Teaching a small binder to hold a DUF922 domain

The target here is a DUF922 domain-containing protein from Flavobacteriales, a member of a family named for its unknown function. The binder is a 75-residue miniprotein. It begins with a short strand, followed by a helix, a second and third strand, and a long closing helix. Everything below, the structures as well as the verdicts on binding, comes from computation; nothing was measured in a laboratory.

The target's sequence: MISYIYLLAINISPFIFSLNQNKNDGLIDWSENRKLTFSDFKAKPKTSKGVEGELSTKITWTVREETGKLPEYKIYNKMNPYESWVSIKHEELLKEYQFLWNLSELYTRKTRKEIEALKFKKVKNKEQYKSIIVKNVQKFQTERQKFKGTLHNQPDLYKILNNQYQDSLKIYSKYAR

The starting design: EINILTAKFPKKYQDKIFEIVEKLVEKFKGKVEYKYFLGGKNNDVEFYFKKKEDLLEFLKELIKSLKEFLEELKK

Co-folded model of the target and the binder:
């Protein structure tokens, strides 16, 4: 269920516009103590053969600009429960999806680190900030594709990768939100 | 009161949408904040306004720019 209150929708194919008053986008922020549960997968399961679920993650960013100040970028790691689904409630599948969301967090923290470096150098060129964000989103998508649909059937590999990526997250703990 | 404008767009037009949005946001500097959402089935941008008048002006300009882009695609 989307938390938005929609007052008007305008359709200019292939673009869709909506006007609303509610800032709640229905997305869930990643946090250390907020683990995925099956109730977070609210989308209707698809009938694709061999596909057991989908986790929809989004790396988002906001830009605030004031005259005489550097552009302010804030980077967020979210999941969309209304685009995420499972066909069978297997715990190993949930572990794989939690790993994928943690992977998204790692690239979110890497993005924040690179953004902070640009701010320290007082970079004003917004293209440099956007380039860093897009690059890290693309790297995450590439890594995600390597693991998607594989780890829930490979518990030994999952254990090794999960430990490695948890260590990597700790290295970037300064860049947690 | 209405203060959020959301635009959903296909991923294949992402670079052009970035270009259009950045140009328009610069024109409305100090009047709009915006947030990109990438990585799902659909890509979105949300724009936040303090004044409804600015939202409506921005929307008019955004629609104009997107219609011009769609006309260029026909060529």

How does this starting design sit on the target? The model cannot say with any confidence. It offers no placement firm enough to read contacts from, so the first question is whether a change can settle the binder at all. Mutants are made one after another, each from the best design so far, and a change is kept only if the mutant is predicted to bind better.

The first mutant carries L5E and T6S, side by side on the binder's first strand. Should the pair be adopted, the target is predicted to be held more weakly. The model has no trustworthy placement before or after, so no contact can explain the drop. One possible reason is that L5E swaps an oily side chain for a charged one, but the two changes were made together and can't be separated. Neither is kept.

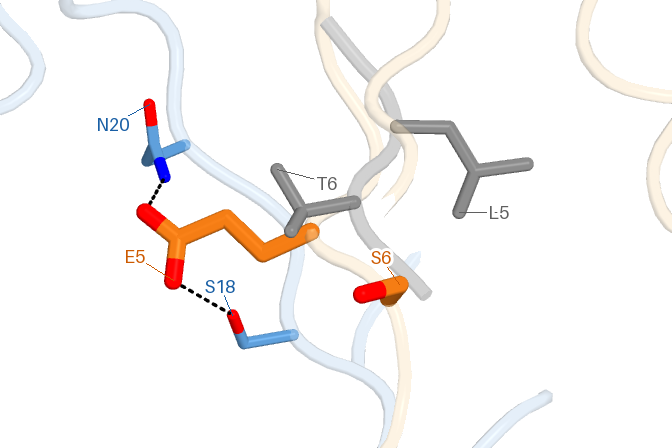
L5E and T6S on the binder, old side chains gray and new ones orange, with the target's S18 and N20 in blue. These views use one predicted model apiece and draw its polar contacts as dashes; some don't hold up in repeat predictions, and the text doesn't count them.

Next comes F37L, on the second strand, again made from the starting design. The predicted binding call for F37L against the target is a gain. Where F37 had no readable contacts, L37 now rests against the target's T60. Leucine is smaller than phenylalanine and still oily, which may make it easier to fit beside a threonine. F37L is carried forward.

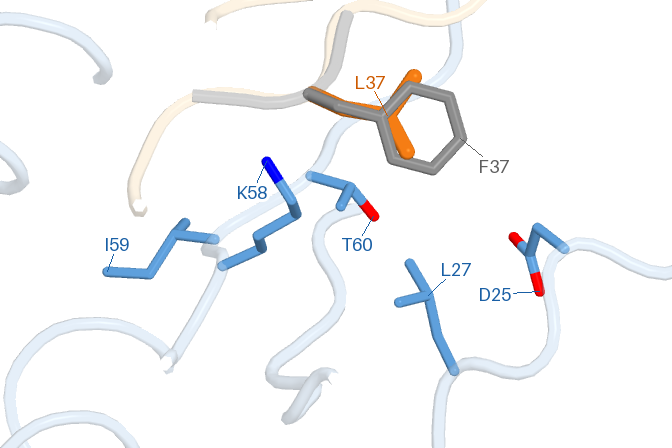
F37L on the binder's second strand, with the target's D25, L27, K58, I59 and T60 drawn.

The next mutant adds A7L on the first strand and K67E on the closing helix. With both in place, computed binding to the target is stronger than that of the best design so far. A7 touched only the target's F17; L7 reaches both F15 and F17. At the other site, K67 made slight contact with the target's I12, and E67 sits against it more fully. Elsewhere, the binder's K8 gains a salt bridge with the target's E83, and its D44 gains one with the target's K58, while Y34 loses a backbone hydrogen bond to V63. The larger oily side chain at position 7 probably helps by covering more of the target's phenylalanines, though the trial doesn't isolate it from K67E. Both changes stay.

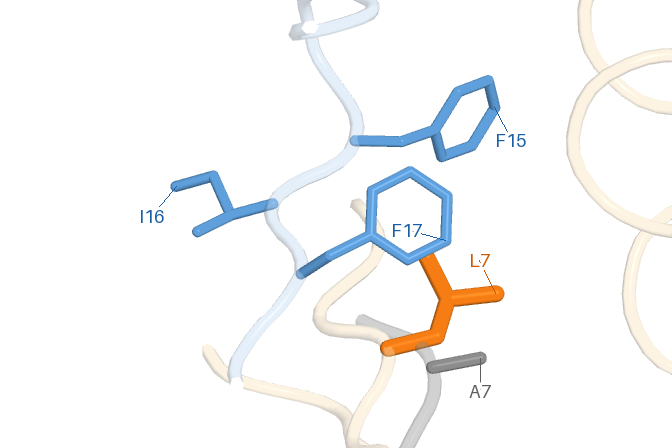
A7L on the binder's first strand, with the target's F15, I16 and F17 drawn.

L70Y changes a residue near the end of the closing helix. Should it be adopted, the target is expected to be held about equally tightly. L70 lies against the target's F15, whereas Y70 leans on I12, S13 and P14 instead. The binder's I2 and N3 also lose their contacts with the target's K23 and Q21. A plausible reading is that the new contacts roughly pay for the lost ones. With no predicted advantage, L70 stays.

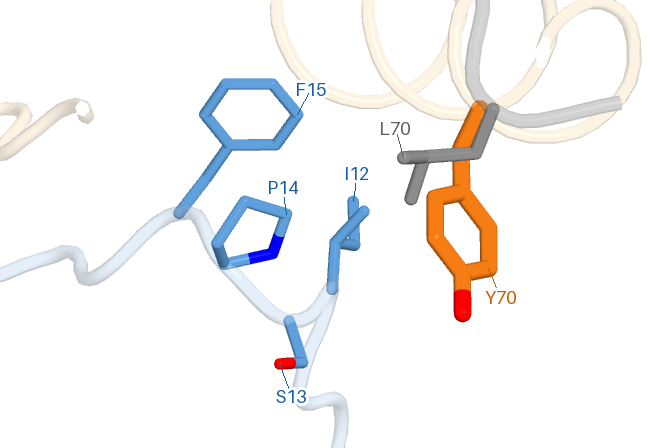
L70Y on the binder's closing helix, with the target's I12, S13, P14 and F15 drawn.

The following mutant combines D44S and E46K, both on the third strand. The computed binding call for the pair is a loss. D44 held a salt bridge with the target's K58, and S44, which has no charge, makes no lasting contact. E46 sat near the target's D25, negative beside negative, yet K46 finds no lasting partner there either. The binder's K8 also loses its salt bridge with the target's E83. Losing charge pairs probably contributes, but the trial cannot say which change matters more. D44 and E46 remain.

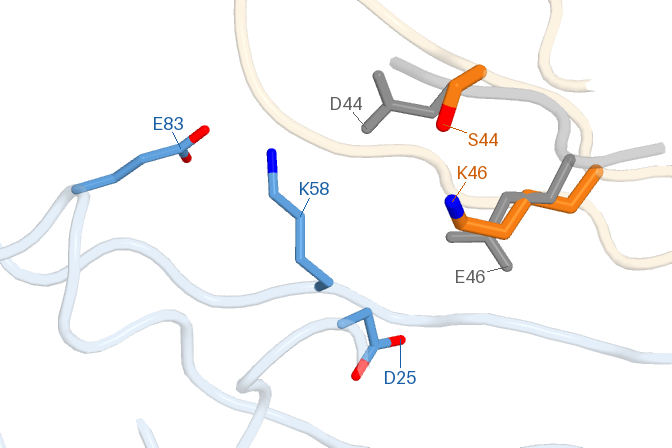
D44S and E46K on the binder's third strand, with the target's D25, K58 and E83 drawn.

F18L and I63F come together, one on the first helix and one on the closing helix. This mutant's predicted binding is far weaker than that of the best design so far. F18 rests against the target's W61 and V134, and I63 against its I12 and F17. With both changed, the model no longer finds a reliable placement. Both new residues are still oily, so the trouble may lie in size and shape, with a smaller side chain at one site and a bulkier one at the other. Which change does the damage is unknown, and neither is kept.

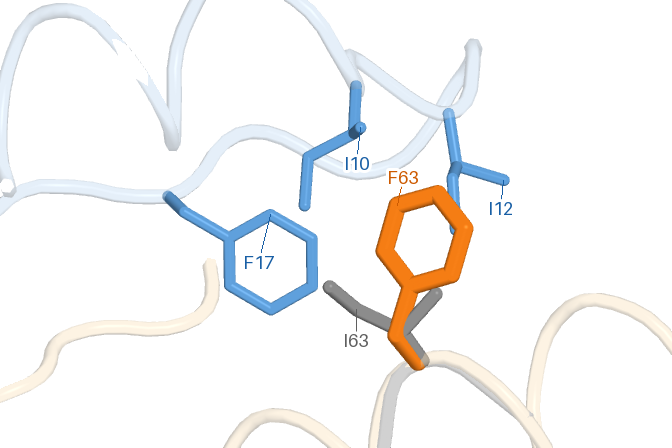
I63F on the binder's closing helix, laid onto the earlier design's pose, with the target's I10, I12 and F17 drawn.

L38E and K41F fall at the end of the second strand and in the loop after it. Should they be adopted, the target is predicted to be held much more weakly. L38 shares a backbone hydrogen bond with the target's I59 and lies against W61 and V137; K41 has no lasting contact. In the mutant, the reliable placement is gone. A charged glutamate is a poor match for a tryptophan and a valine, which makes L38E a likely contributor, though K41F can't be cleared. The best design so far is unchanged.

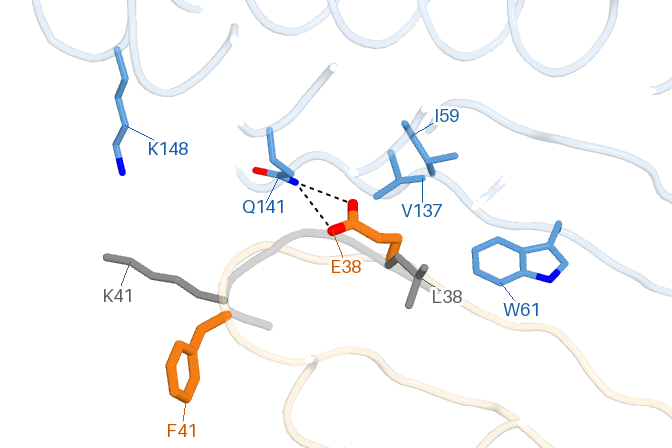
L38E and K41F on the binder, with the target's I59, W61, V137, Q141 and K148 drawn.

The same loop is altered again with G39Q and N42Y. The modelled binding call for this pair is a large loss. G39 lightly brushes the target's T57, K58 and Q141, while the backbone of N42 makes a hydrogen bond to K58. With the two larger side chains in place, the model again loses its grip on where the binder sits. Added bulk in a close-fitting loop may be the cause, but the changes can't be told apart. G39 and N42 stay.

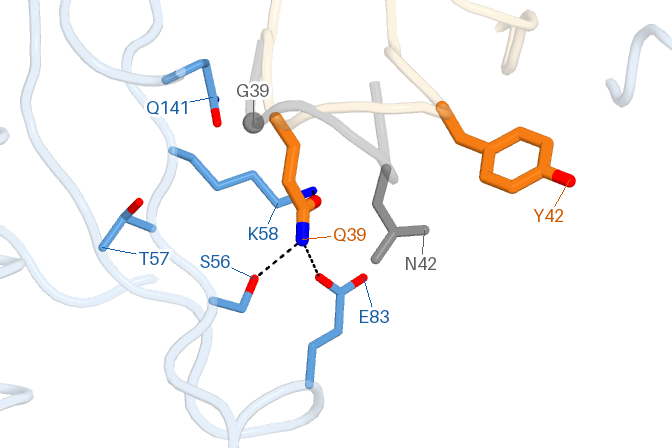
G39Q and N42Y in the binder's loop, with the target's S56, T57, K58, E83 and Q141 drawn.

Y36F, on the second strand, removes a single hydroxyl group. The mutant's binding to the target is predicted to be stronger than that of the best design so far. Y36 already lay against the target's W61; F36 keeps that contact and adds a backbone hydrogen bond with the same residue. Elsewhere, N3 loses its hydrogen bond to Q21, and the binder's E22 comes near the target's E127, which has the same charge. The less polar ring may suit the tryptophan better. Y36F is carried forward.

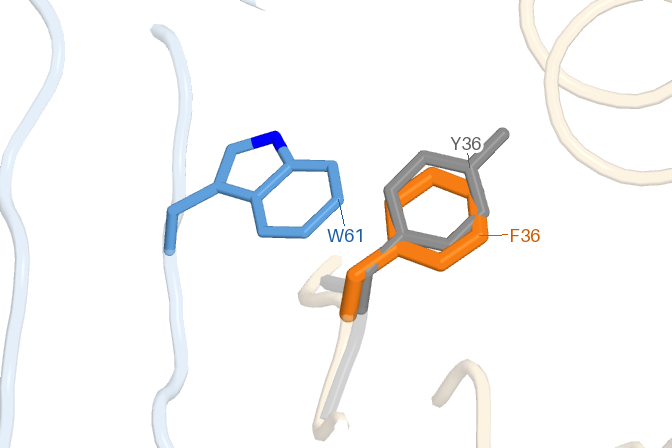
Y36F on the binder's second strand, with the target's W61 drawn.

I17G and L37M are tried together, on the first helix and the second strand. Should both be adopted, the target is expected to be held much more weakly. I17 lies against the target's F15, and G17, with no side chain to offer, loses that contact. L37 touches K58 and T60, while M37 keeps only T60. The K8 salt bridge with E83 goes too, as do the contacts N42 made with K58 and E83. The missing side chain at position 17 is a likely part of the problem, but L37M may share the blame. I17 and L37 are retained.

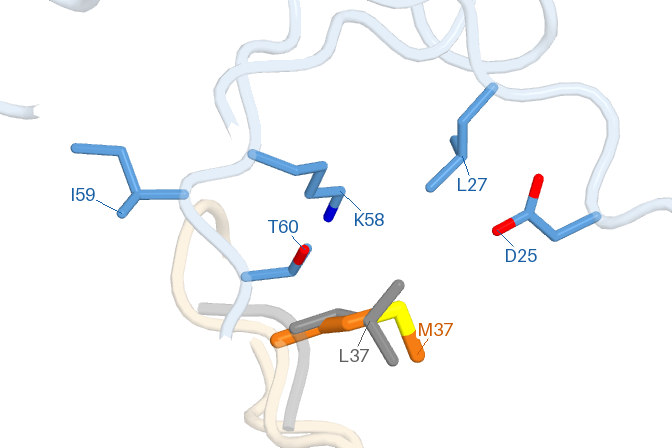
L37M on the binder's second strand, with the target's D25, L27, K58, I59 and T60 drawn.

L7Y and N42R pair a first-strand position with a loop position. The predicted binding call is a large loss. L7 covers the target's F15 and F17; N42 makes a backbone hydrogen bond to K58 and lies against E83. None of this survives in a form that can be read, because the mutant has no dependable placement. R42 would bring positive charge near the target's K58, and Y7 is bulkier than leucine, so either could be at fault. Both positions keep their residues.

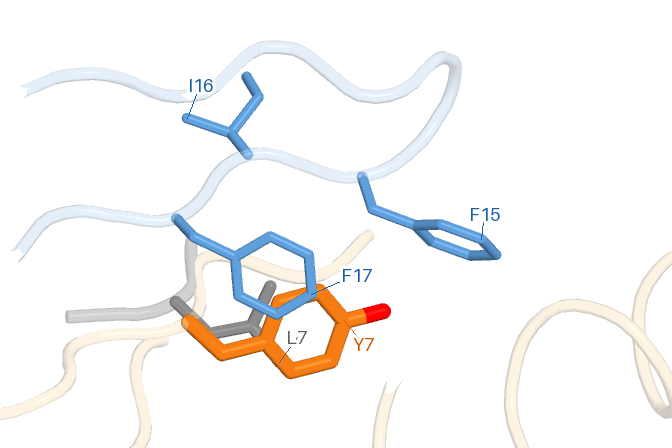
L7Y on the binder's first strand, with the target's F15, I16 and F17 drawn.

K8T is a single change on the first strand. The mutant's binding is computed to be far weaker than that of the best design so far. K8 pairs with the target's I16 through a backbone hydrogen bond, rests against that same residue, and forms a salt bridge with E83. The model finds no reliable placement for the mutant. Threonine is shorter and uncharged, so it cannot replace the salt bridge, which is probably part of the reason. K8 stays.

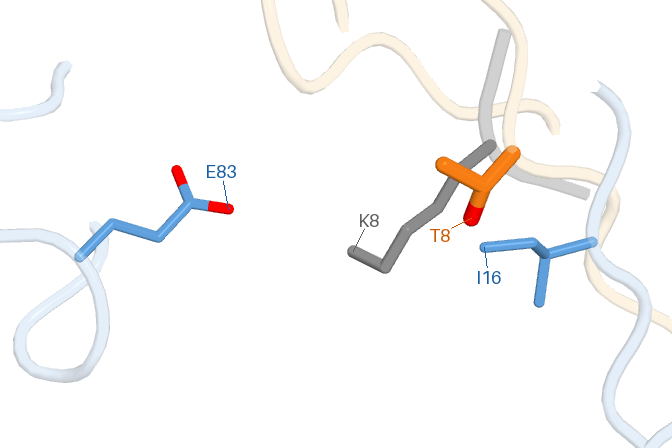
K8T on the binder's first strand, with the target's I16 and E83 drawn.

Q14E, also made alone, sits at the start of the first helix. Should it be adopted, the target is predicted to be held much more weakly. Q14 touches the target's V134 and Q138 only lightly, and E14 keeps just the faint contact with V134. Farther away, the binder's E22 loses its salt bridge with K130, L37 loses K58, and N42 loses E83. A negative charge beside a valine is not a comfortable match, but these contacts don't fully account for so large a drop. Q14 is kept.

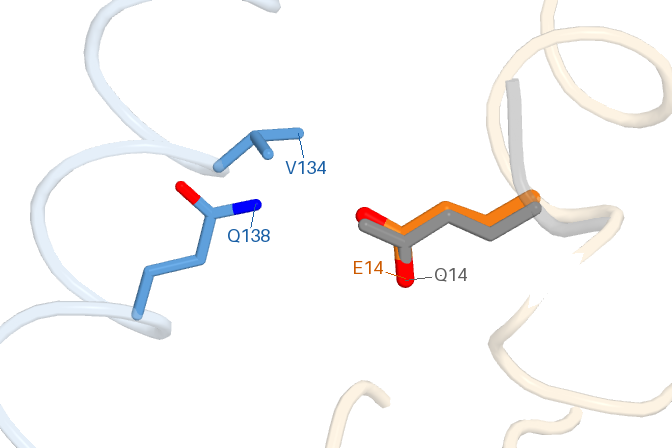
Q14E on the binder's first helix, with the target's V134 and Q138 drawn.

The next mutant carries I17V, on the first helix, and K75Q, at the binder's very last residue. The modelled binding call for the two is a gain. V17 rests against the target's F15 just as I17 did, and position 75 has no lasting contact before or after. The contacts therefore don't explain the improvement, and neither change can claim it. Both are carried forward.

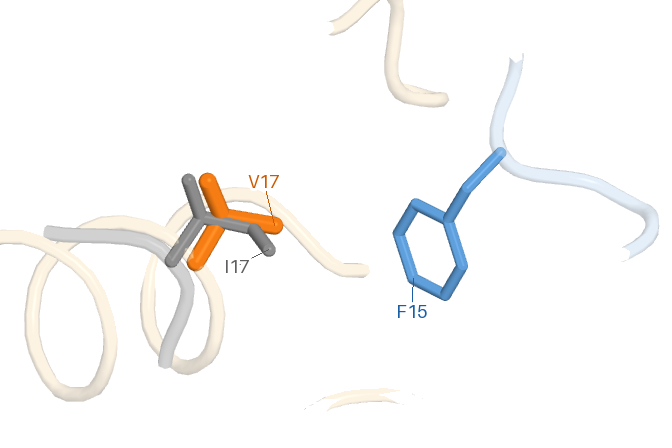
I17V on the binder's first helix, with the target's F15 drawn.

L70Y now returns, this time in the improved design. Here its predicted binding is weaker than that of the best design so far. L70 touches the target's F15; Y70 turns to S13 and P14. In this background, V17 also loses its hold on F15, and K8 no longer rests against I16. The likely cost is oily contact with F15, lost at two places. L70 stays.

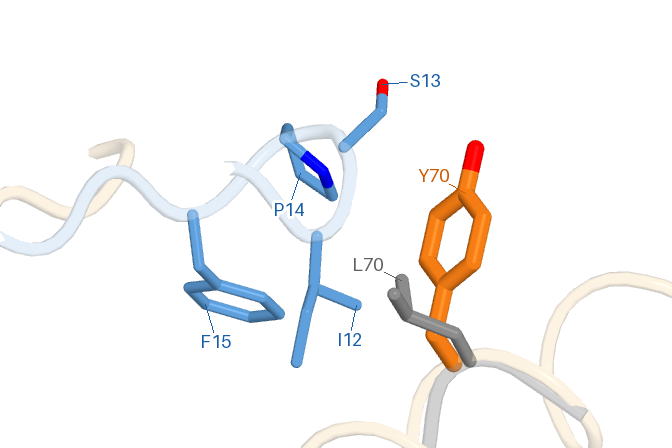
L70Y on the binder's closing helix in the later design, with the target's I12, S13, P14 and F15 drawn.

V17K and D44N are made together, on the first helix and the third strand. Should they be adopted, the target is predicted to be held much more weakly. V17 loses its contact with F15 when it becomes lysine, and D44 loses its salt bridge with K58 when it becomes asparagine. The D44 change also removes a negative charge from near the target's E83, but that relief evidently doesn't rescue the mutant. K8's salt bridge with E83, K11's hydrogen bond to Q141 and F18's contact with V134 disappear as well. Losing both an oily contact and a charge pair fits the result, without showing which counts more. Neither change is kept.

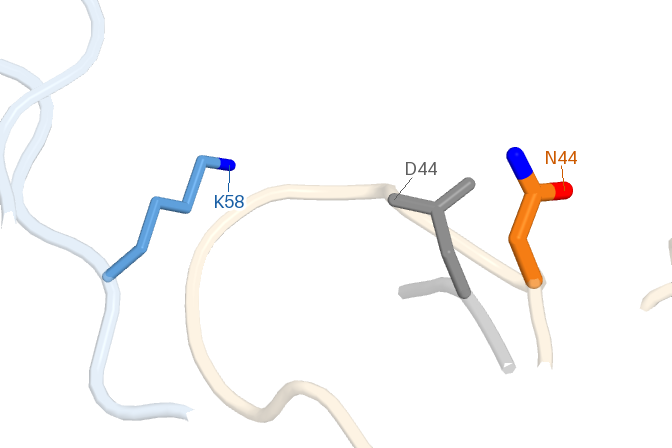
D44N on the binder's third strand, with the target's K58 drawn.

That leaves the mutant with I17V and K75Q as the overall best. It also carries F37L, A7L, K67E and Y36F, and is predicted to bind far better than the starting design, now with a confident placement.

The final design: EINILTLKFPKKYQDKVFEIVEKLVEKFKGKVEYKFLLGGKNNDVEFYFKKKEDLLEFLKELIKSLEEFLEELKQ

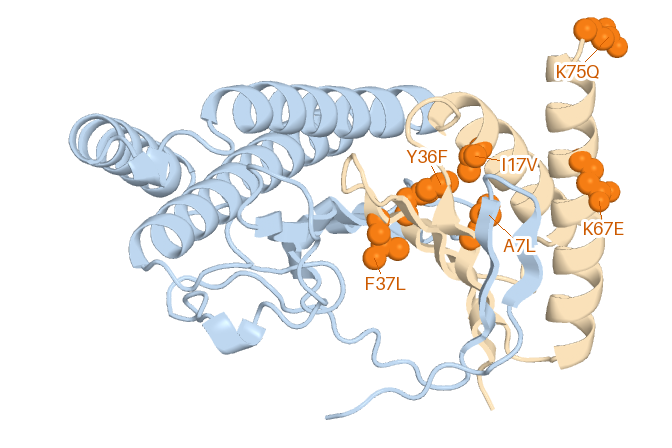
The whole final complex, target pale blue and binder pale orange, with the side chains that differ from the start shown as orange spheres.

What does this target want from a binder? Above all, the predictions favor oily side chains over its exposed F15 and F17. In the final design, L7, V17, L66 and L70 all rest against F15, and L5, L7, L59, L62, I63 and L66 against F17. Position 7 favors leucine over the original alanine, and tyrosine there did badly, though each was tested alongside another change. Position 17 favors a branched oily residue: glycine and lysine both came with large predicted losses, again in company. At position 70, tested alone, leucine was level with tyrosine once and ahead of it once.

The second patch surrounds the target's W61. It favors phenylalanine at 36, where the single change from tyrosine was a predicted gain, along with phenylalanine at 18 and leucine at 38. Next to it, leucine at 37 looks better than phenylalanine beside T60.

Around these patches, charge needs to be placed with care. Lysine at 8, facing E83, has the clearest support, since replacing it alone was predicted to be very costly. Aspartate at 44, facing K58, is favored too, though both replacements came with other changes. Glutamine at 14 is better left uncharged. In the loop, G39 and N42 are best left as they are, because every mutant that changed them lost badly, though never through one change alone.

The things to avoid, then, are charge set against the oily patches, lost partners for E83 and K58, and extra bulk in the tight loop.